# Nanobody substitutions at the interface with a MobA/VirD2-like nuclease domain

The target is a MobA/VirD2-like nuclease domain-containing protein from Bacteroidales.

Target sequence: MIAKIIKGSGFRGVINYILDPRKGAELIDSSGVRTDCISHIAQSFIDQTELNPRVSKVVGHISLSFSAQDSSKLSNEWMGQIAREYMEKMGIKDTQYIIRRHFDKEHPHVHIAFNRIDNNGKTISDRNDRSQK

Starting nanobody, numbered sequentially along the chain: QVQLQESGGGLVQPGGSLRLSCAASGSISDLLGIGWYRQPPGKQREWVATIFSLGTILYADSVKGRFAISRDNAKNTVYLQMNDLKPEDTAVYYCNAQDLRGESWGQGTQVTVSS

Predicted complex (target, then binder):
Amino acid sequence: MIAKIIKGSGFRGVINYILDPRKGAELIDSSGVRTDCISHIAQSFIDQTELNPRVSKVVGHISLSFSAQDSSKLSNEWMGQIAREYMEKMGIKDTQYIIRRHFDKEHPHVHIAFNRIDNNGKTISDRNDRSQK
Amino acid sequence: QVQLQESGGGLVQPGGSLRLSCAASGSISDLLGIGWYRQPPGKQREWVATIFSLGTILYADSVKGRFAISRDNAKNTVYLQMNDLKPEDTAVYYCNAQDLRGESWGQGTQVTVSS
Repeated sequence: MIAKIIKGSGFRGVINYILDPRKGAELIDSSGVRTDCISHIAQSFIDQTELNPRVSKVVGHISLSFSAQDSSKLSNEWMGQIAREYMEKMGIKDTQYIIRRHFDKEHPHVHIAFNRIDNNGKTISDRNDRSQK
Repeated sequence: QVQLQESGGGLVQPGGSLRLSCAASGSISDLLGIGWYRQPPGKQREWVATIFSLGTILYADSVKGRFAISRDNAKNTVYLQMNDLKPEDTAVYYCNAQDLRGESWGQGTQVTVSS
């Protein structure tokens, strides 16, 4: 598994990228967001950012890439669980997120969008992000 | 980088039991997950079971109800209890650990189920 984590400022862009129907994608899990349509997903994230309107980099975006040779383990359950474990170990807790599997590349991968403004209006630290390098 | 050493493989009759052990060189509570894979003769390696650090356990459908994974964090060891063994369970069994940076593999232990 190779992990990448990026911060950003606009949820609509990252949600449109992650939910692009051309990627042949599946929603594995979500927390604290409405998932009935793309617009409601994006708005759910945007509404929570208002708990701390002074923060500009509100978007967390994680990609997890796996070897194609691991195909026998790469169920939605398994990838969903490793994604949740990754967030926990990175200190990404008590916040909104979505986890979506993409099928647009040779190797399996998942994307996570999470709100850096947590459910209590506090900012999630990025100090652990550099440990991936 | 965690190092993994499997043990407990052997020859067993159909319907028998074995318990595999995987000893880790470091804390298994710091991993994302640790589990078992197997490679049957002439086939691709396949996933068997994973125990995640937060306690969730997942099994492959082919072993559900017969195999049980467990861990002892104090000993940094993961176990695979294999019951009601069948000839199709014959394989080299590998321990695998996932952390934030990548994967680690053991060298494997042979399990042979034959009458």

All structures and binding effects here are model predictions, and experiments might show something different.

## The CDR3 and CDR1 loops

In round 1, R to D at position 101 is predicted to render the binder far more potent at binding the target. R101 in CDR3 has no steady target contact, and D101 only brushes the target's M1, Q132 and K133. Elsewhere, the binder's L32, Y37 and E46 gain contacts with the target's M1, L74 and K73, respectively, while its Y37 and W47 lose hydrogen bonds to the target's K73 and S72. A negative charge plausibly suits the surroundings of the target's K133 better than a positive one, although such light contact does not establish the cause. The D101 variant becomes the parent sequence.

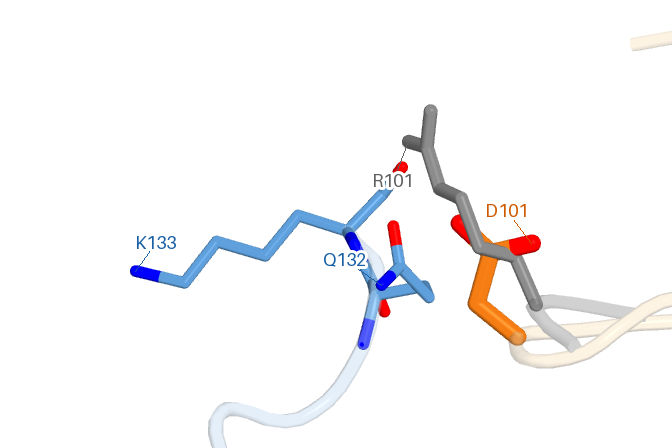
R to D at position 101 beside the target's Q132 and K133, with the old side chain in gray, the new one in orange and target residues in blue. In every panel, a dashed line is a polar contact in that particular model; only those that persist from model to model count as bonds in the text.

If L to F at position 31 is engineered into this binder, as in round 2, the target is expected to find it an essentially unchanged partner. Both side chains at this CDR1 position only graze the target's K89, so the aromatic ring probably has little surface to work against. The parent sequence stays as it is.

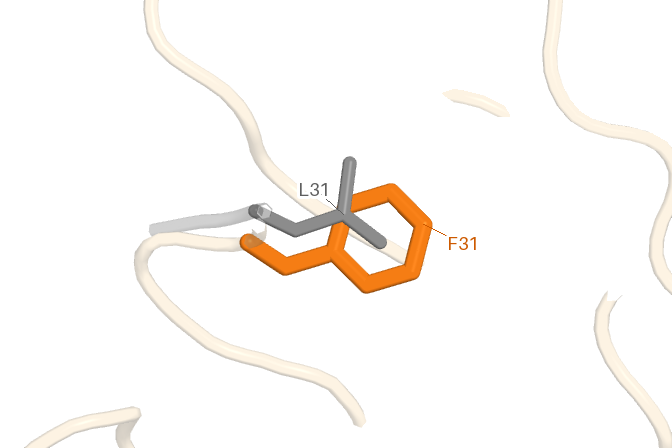
L to F at position 31, with no target residue close enough to be drawn.

Round 3 compares D to N at position 101 with the parent sequence, and predicted binding is weaker. N101 makes more direct contact than D101, hydrogen bonding to the backbone of the target's S131 and resting against its Q132. Because N is nearly the same shape as D but neutral, the result suggests that charge matters more here than close contact. D101 is retained.

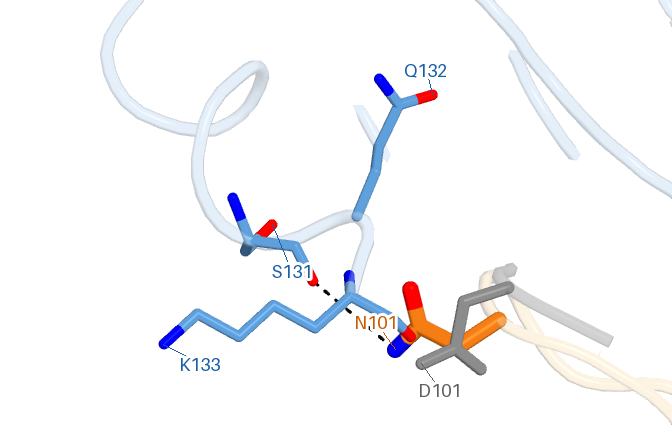
D to N at position 101, with the target's S131, Q132 and K133.

## CDR2 and the adjacent CDR1 surface

In round 4, S to G at position 53 renders the binder more potent in the prediction. S53 in CDR2 hydrogen bonds to the target's E85, whereas G53 hardly reaches it. A backbone hydrogen bond to the target's K89 also shifts from the binder's S29 to its D30. Losing a bond does not explain a gain, but glycine may let the loop adopt a shape that fits the target helix better. G53 joins the parent sequence.

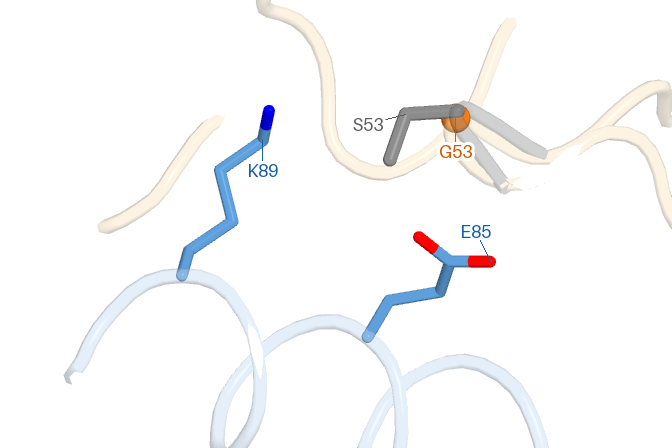
S to G at position 53, with the target's E85 and K89.

Round 5 combines G to Y at position 33 with L to G at position 54. If both are engineered into the binder, the target is predicted to find it a tighter partner. G33 has no steady contact, but Y33 lays its ring against the target's W78 and I82 and hydrogen bonds to its K73. G54 gives up the leucine's packing against the target's E85 and E88 while keeping the backbone hydrogen bond to E85.

The binder's framework residue Y37 also gains hydrogen bonds to the target's D70 and K73. Tyrosine at position 33 is chemically well matched to a hydrophobic patch bordered by a lysine, but this round cannot divide the credit between the substitutions. Both are carried forward.

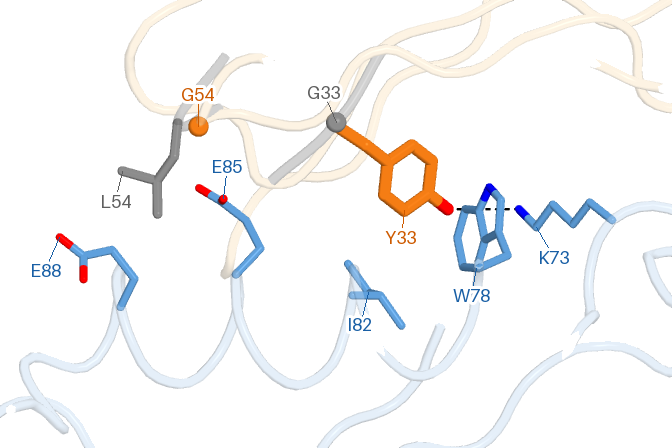
G to Y at position 33 and L to G at position 54, with the target's K73, W78, I82, E85 and E88.

Round 6 sets G to S at position 53 against the new parent sequence, and computed binding is weaker. Serine restores the hydrogen bond to the target's E85, and the binder's F52 gains contact with the same residue. Glycine is thus favored in both backgrounds despite making less contact, which points to loop shape or crowding as a likely cause. G53 stays.

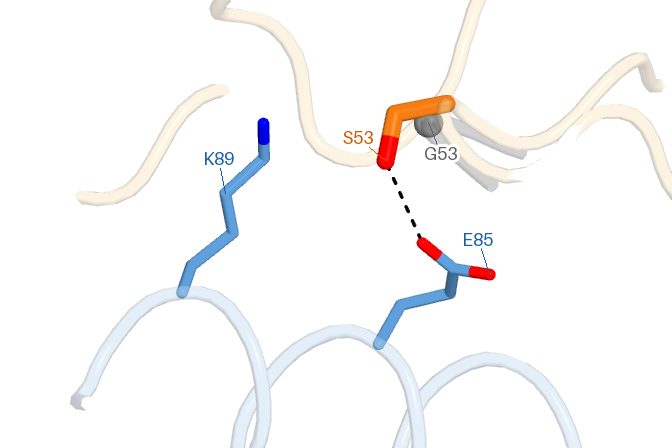
G to S at position 53, with the target's E85 and K89.

## CDR3 and CDR1 along the target's N terminus and helices

In round 7, Q to M at position 98 is predicted to leave the binder neither more nor less potent. Q98 in CDR3 lies against the target's M1 and hydrogen bonds to its backbone, while M98 keeps only the packing. The binder's D101 gains a salt bridge with the target's R130, consistent with a basic neighborhood for that acid. The bond to M1 appears dispensable, or its loss is offset. The parent sequence keeps Q98.

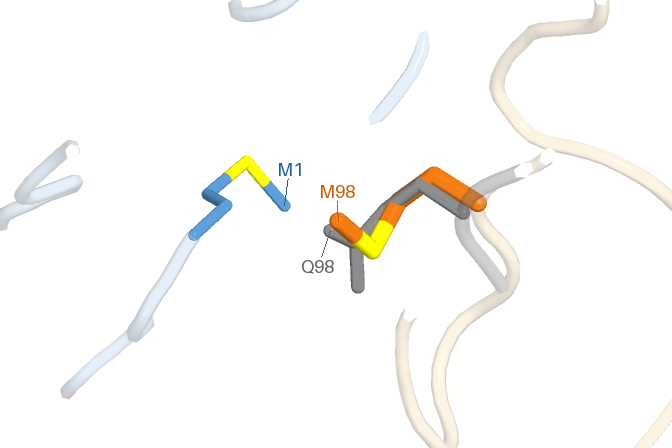
Q to M at position 98, with the target's M1.

With L to S at position 100 engineered in for round 8, the target is expected to find the binder a looser partner. L100 in CDR3 nestles against the target's Y86, K89 and M90, whereas S100 makes only glancing contact with its S131, Q132 and K133. The binder's L32 also loses its hold on the target's I82 and E85. A small polar side chain probably cannot replace the leucine's hydrophobic packing, even with new hydrogen bonds forming elsewhere. L100 is retained.

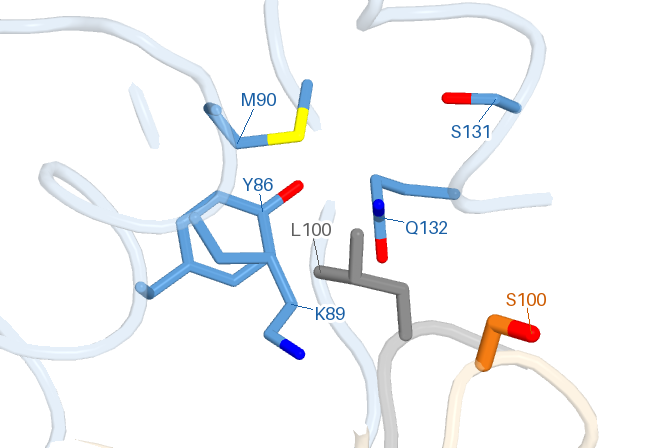
L to S at position 100, with the target's Y86, K89, M90, S131 and Q132.

For Y to N at position 33 versus the parent sequence, round 9 predicts weaker binding. N33 still touches the target's W78 but loses the contact with its I82 and the hydrogen bond to its K73. The binder's Y37 also loses its bond to the target's D70. This single substitution supports a contribution from Y33 itself, probably because tyrosine is long enough to span both the hydrophobic patch and the lysine. Y33 stays.

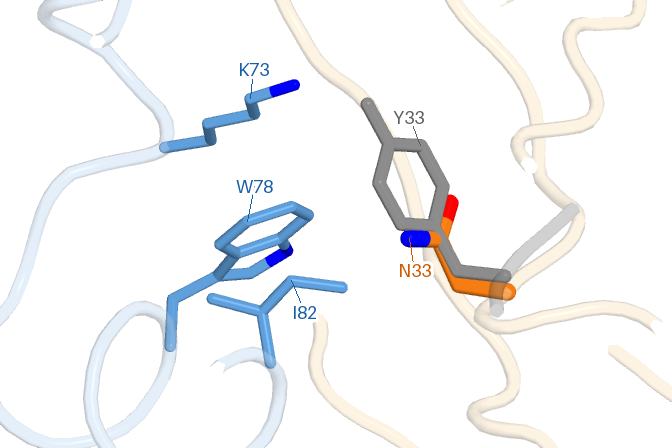
Y to N at position 33, with the target's K73, W78 and I82.

In round 10, S to N at position 29 together with D to R at position 30 leaves predicted potency about the same. Old and new residues alike only skim the target's K89. Even a charge reversal near this lysine has no clear effect within the pair, suggesting that these CDR1 side chains lie at the fringe of the interface. Neither substitution is kept.

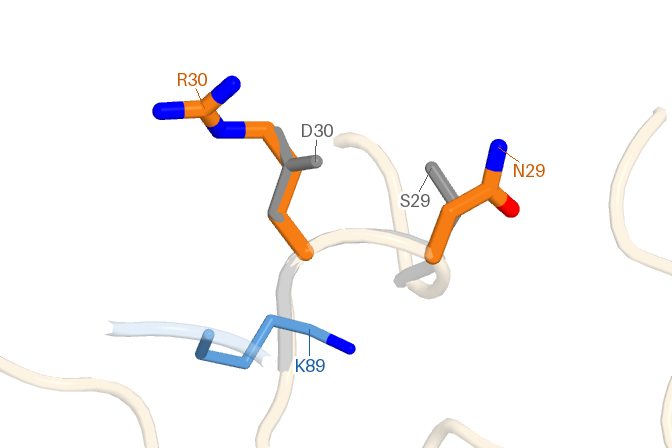
S to N at position 29 and D to R at position 30, with the target's K89.

If Q to Y at position 98 is introduced, as in round 11, the target is predicted to find the binder a looser partner. Y98 preserves both the packing against the target's M1 and the hydrogen bond to its backbone. However, the binder's L32 loses contact with the target's I82, and its L100 with the target's K89. Since flexible Q and M are both tolerated, the bulky ring may be displacing neighboring contacts. Q98 is retained.

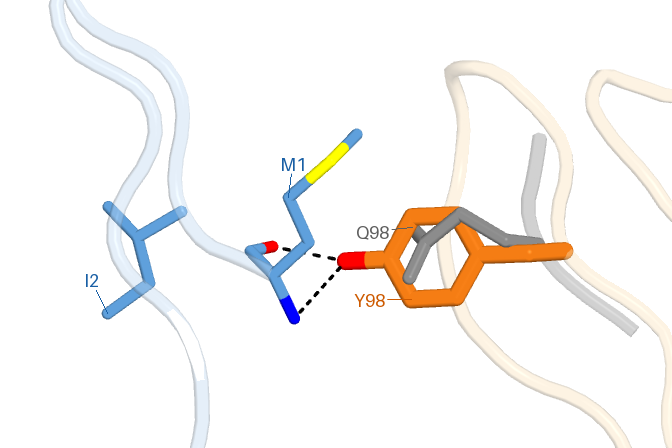
Q to Y at position 98, with the target's M1 and I2.

Round 12 compares L to M at position 31 with the parent sequence, and computed binding is equivalent. Both residues sit at the margin of the target's E85 and K89. As with F in round 2, exchanging hydrophobic side chains here seems to matter little. L31 stays.

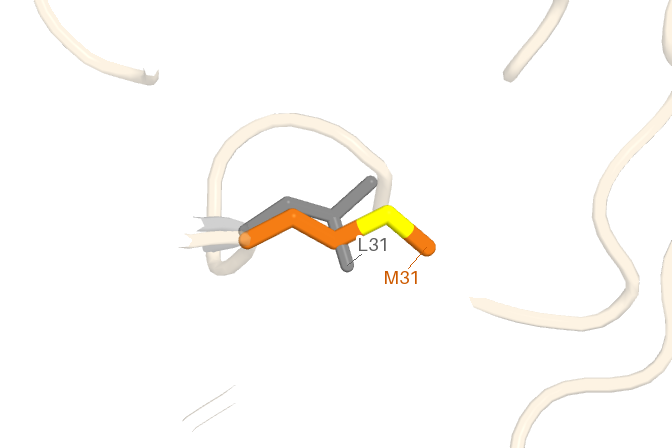
L to M at position 31, with no target residue near enough to be shown.

In round 13, S to E at position 29 is expected to make the binder neither more nor less potent. S29 only brushes the target's K89, while E29 forms a backbone hydrogen bond to it. The added carboxylate makes no salt bridge, which may be why the charge brings no benefit. The parent sequence is unchanged.

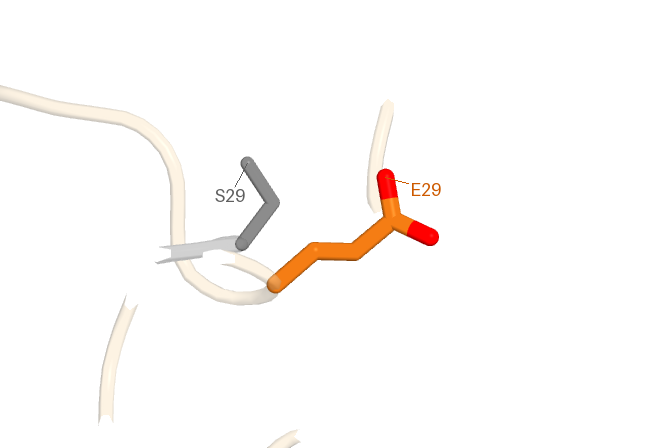
S to E at position 29, with no target residue close enough to be drawn.

## Loop positions around the target's E85 and K89

Round 14 pairs G to I at position 53 with N to H at position 96. With both engineered in, the target is predicted to find the binder a much looser partner. I53, like G53, scarcely contacts the target's E85. In CDR3, N96 has no steady contact and H96 only grazes the target's K73. The binder's L32 comes away from the target's I82 and E85, while its F52 and T56 gain contacts with the target's E85 and Q81. Added bulk may shift how the loops sit, but neither substitution can be blamed alone. Both are discarded.

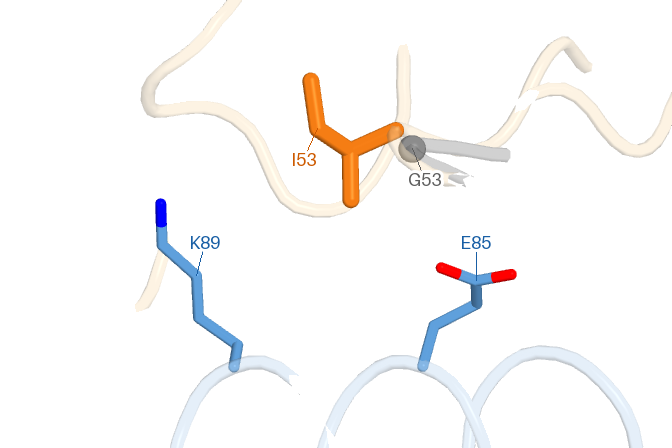
G to I at position 53, with the target's E85 and K89.

In round 15, G to H at position 53 versus the parent sequence gives weaker predicted binding. H53 touches the target's E85 and K89 as lightly as glycine does, yet the binder's L32, F52 and T56 change contacts just as in round 14. Every alternative to glycine tried here fares worse, suggesting that the position needs backbone freedom or the absence of a side chain. G53 is retained.

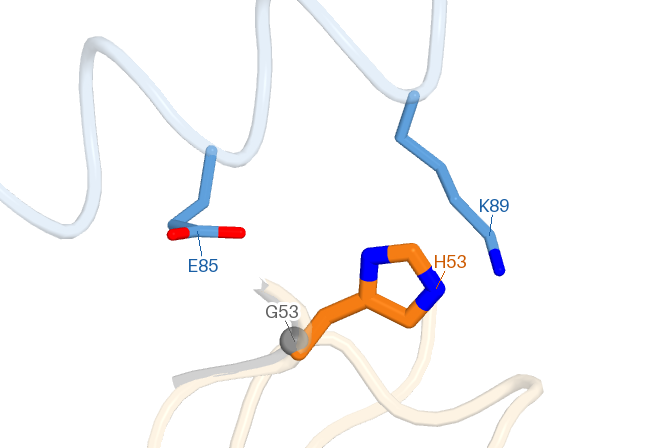
G to H at position 53, with the target's E85 and K89.

In round 16, L to R at position 100 is predicted to render the binder far less potent. The variant cannot be placed on the target with confidence, so its contacts are unknown. A long, positively charged side chain is plausibly a poor match for the site that leucine fills against the target's Y86, M90 and the like-charged K89. Together with round 8, this suggests a need for a hydrophobic residue. L100 stays.

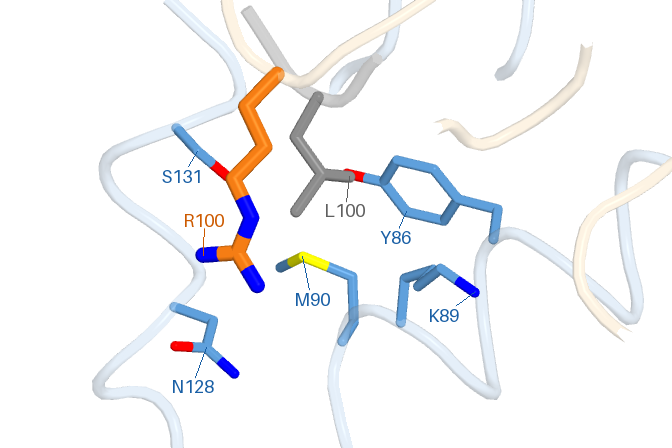
L to R at position 100, overlaid on the parent's pose, with the target's Y86, K89, M90, N128 and S131.

If S to T at position 29 and D to F at position 30 are engineered in together, as in round 17, the target is expected to find the binder an essentially unchanged partner. T29 gains a backbone hydrogen bond to the target's K89, while F30, like D30, makes only slight contact with it. Side-chain identity again appears unimportant at this edge. Neither substitution is carried forward.

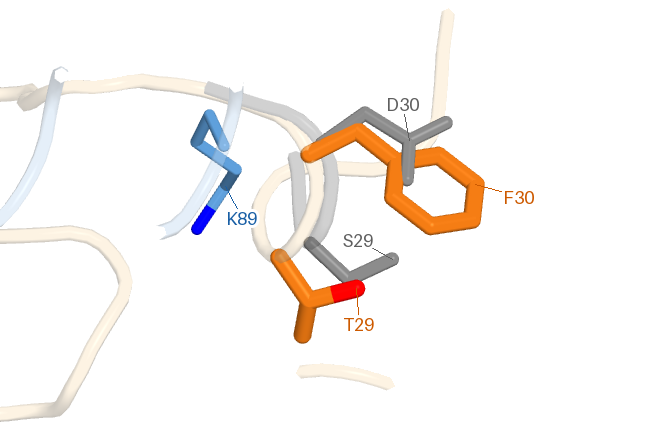
S to T at position 29 and D to F at position 30, with the target's K89.

Round 18 compares L to I at position 31 plus Y to F at position 33 with the parent sequence, and computed binding is weaker. I31 remains as peripheral to the target's E85 and K89 as L31. F33 keeps the ring against the target's W78 and I82 but lacks the hydroxyl that bonds to its K73. Given the tolerance of position 31 in other rounds, the lost hydroxyl is the likelier cause, although it is not tested alone. Both substitutions are dropped.

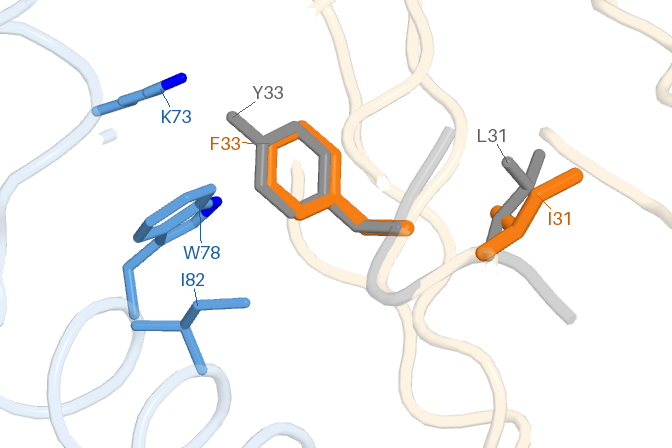
L to I at position 31 and Y to F at position 33, with the target's K73, W78 and I82.

## The complete interface

The best design is the parent sequence from round 5, which carries G to Y at position 33, S to G at position 53, L to G at position 54 and R to D at position 101. It is predicted to bind far more strongly than the starting nanobody, and its interface is modelled with confidence.

Final sequence: QVQLQESGGGLVQPGGSLRLSCAASGSISDLLYIGWYRQPPGKQREWVATIFGGGTILYADSVKGRFAISRDNAKNTVYLQMNDLKPEDTAVYYCNAQDLDGESWGQGTQVTVSS

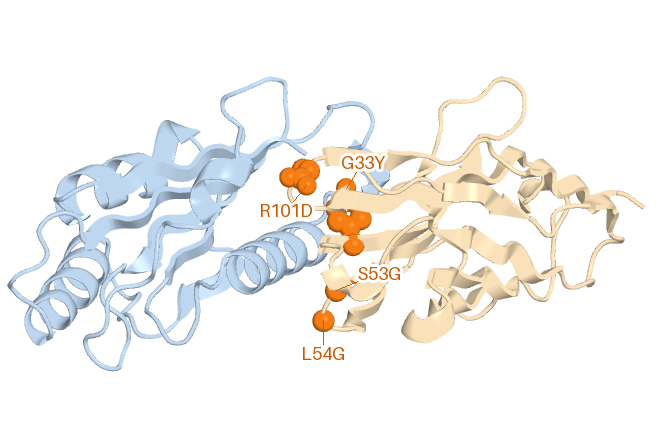
The whole final complex, with the target in pale blue, the binder in pale orange and side chains that differ from the start as orange spheres.

The predictions favor a binder that covers the target's helical face around W78, I82, Y86 and M90 with hydrophobic side chains. Leucine suits position 100, and tyrosine suits position 33, where its ring meets the target's W78 and I82 and its hydroxyl reaches K73. The binder's L32, W47, T50, F52 and L58 complete this surface, while its Y37 bonds to the target's D70 and K73 and its R45 forms a salt bridge with D70. These supporting positions are not varied, so their importance is inferred from contacts alone.

Around that core, the predictions favor aspartate at binder position 101, near the target's basic C-terminal stretch, glycine at position 53, and a flexible Q or M at position 98. Position 54 bonds to the target's E85 through its backbone and accommodates glycine, while positions 29 to 31 tolerate varied side chains without gain. They disfavor polar or positively charged residues at position 100, a bulky ring at 98, a short polar residue at 33, loss of the acid at 101, and a side chain at 53, even one that adds a hydrogen bond.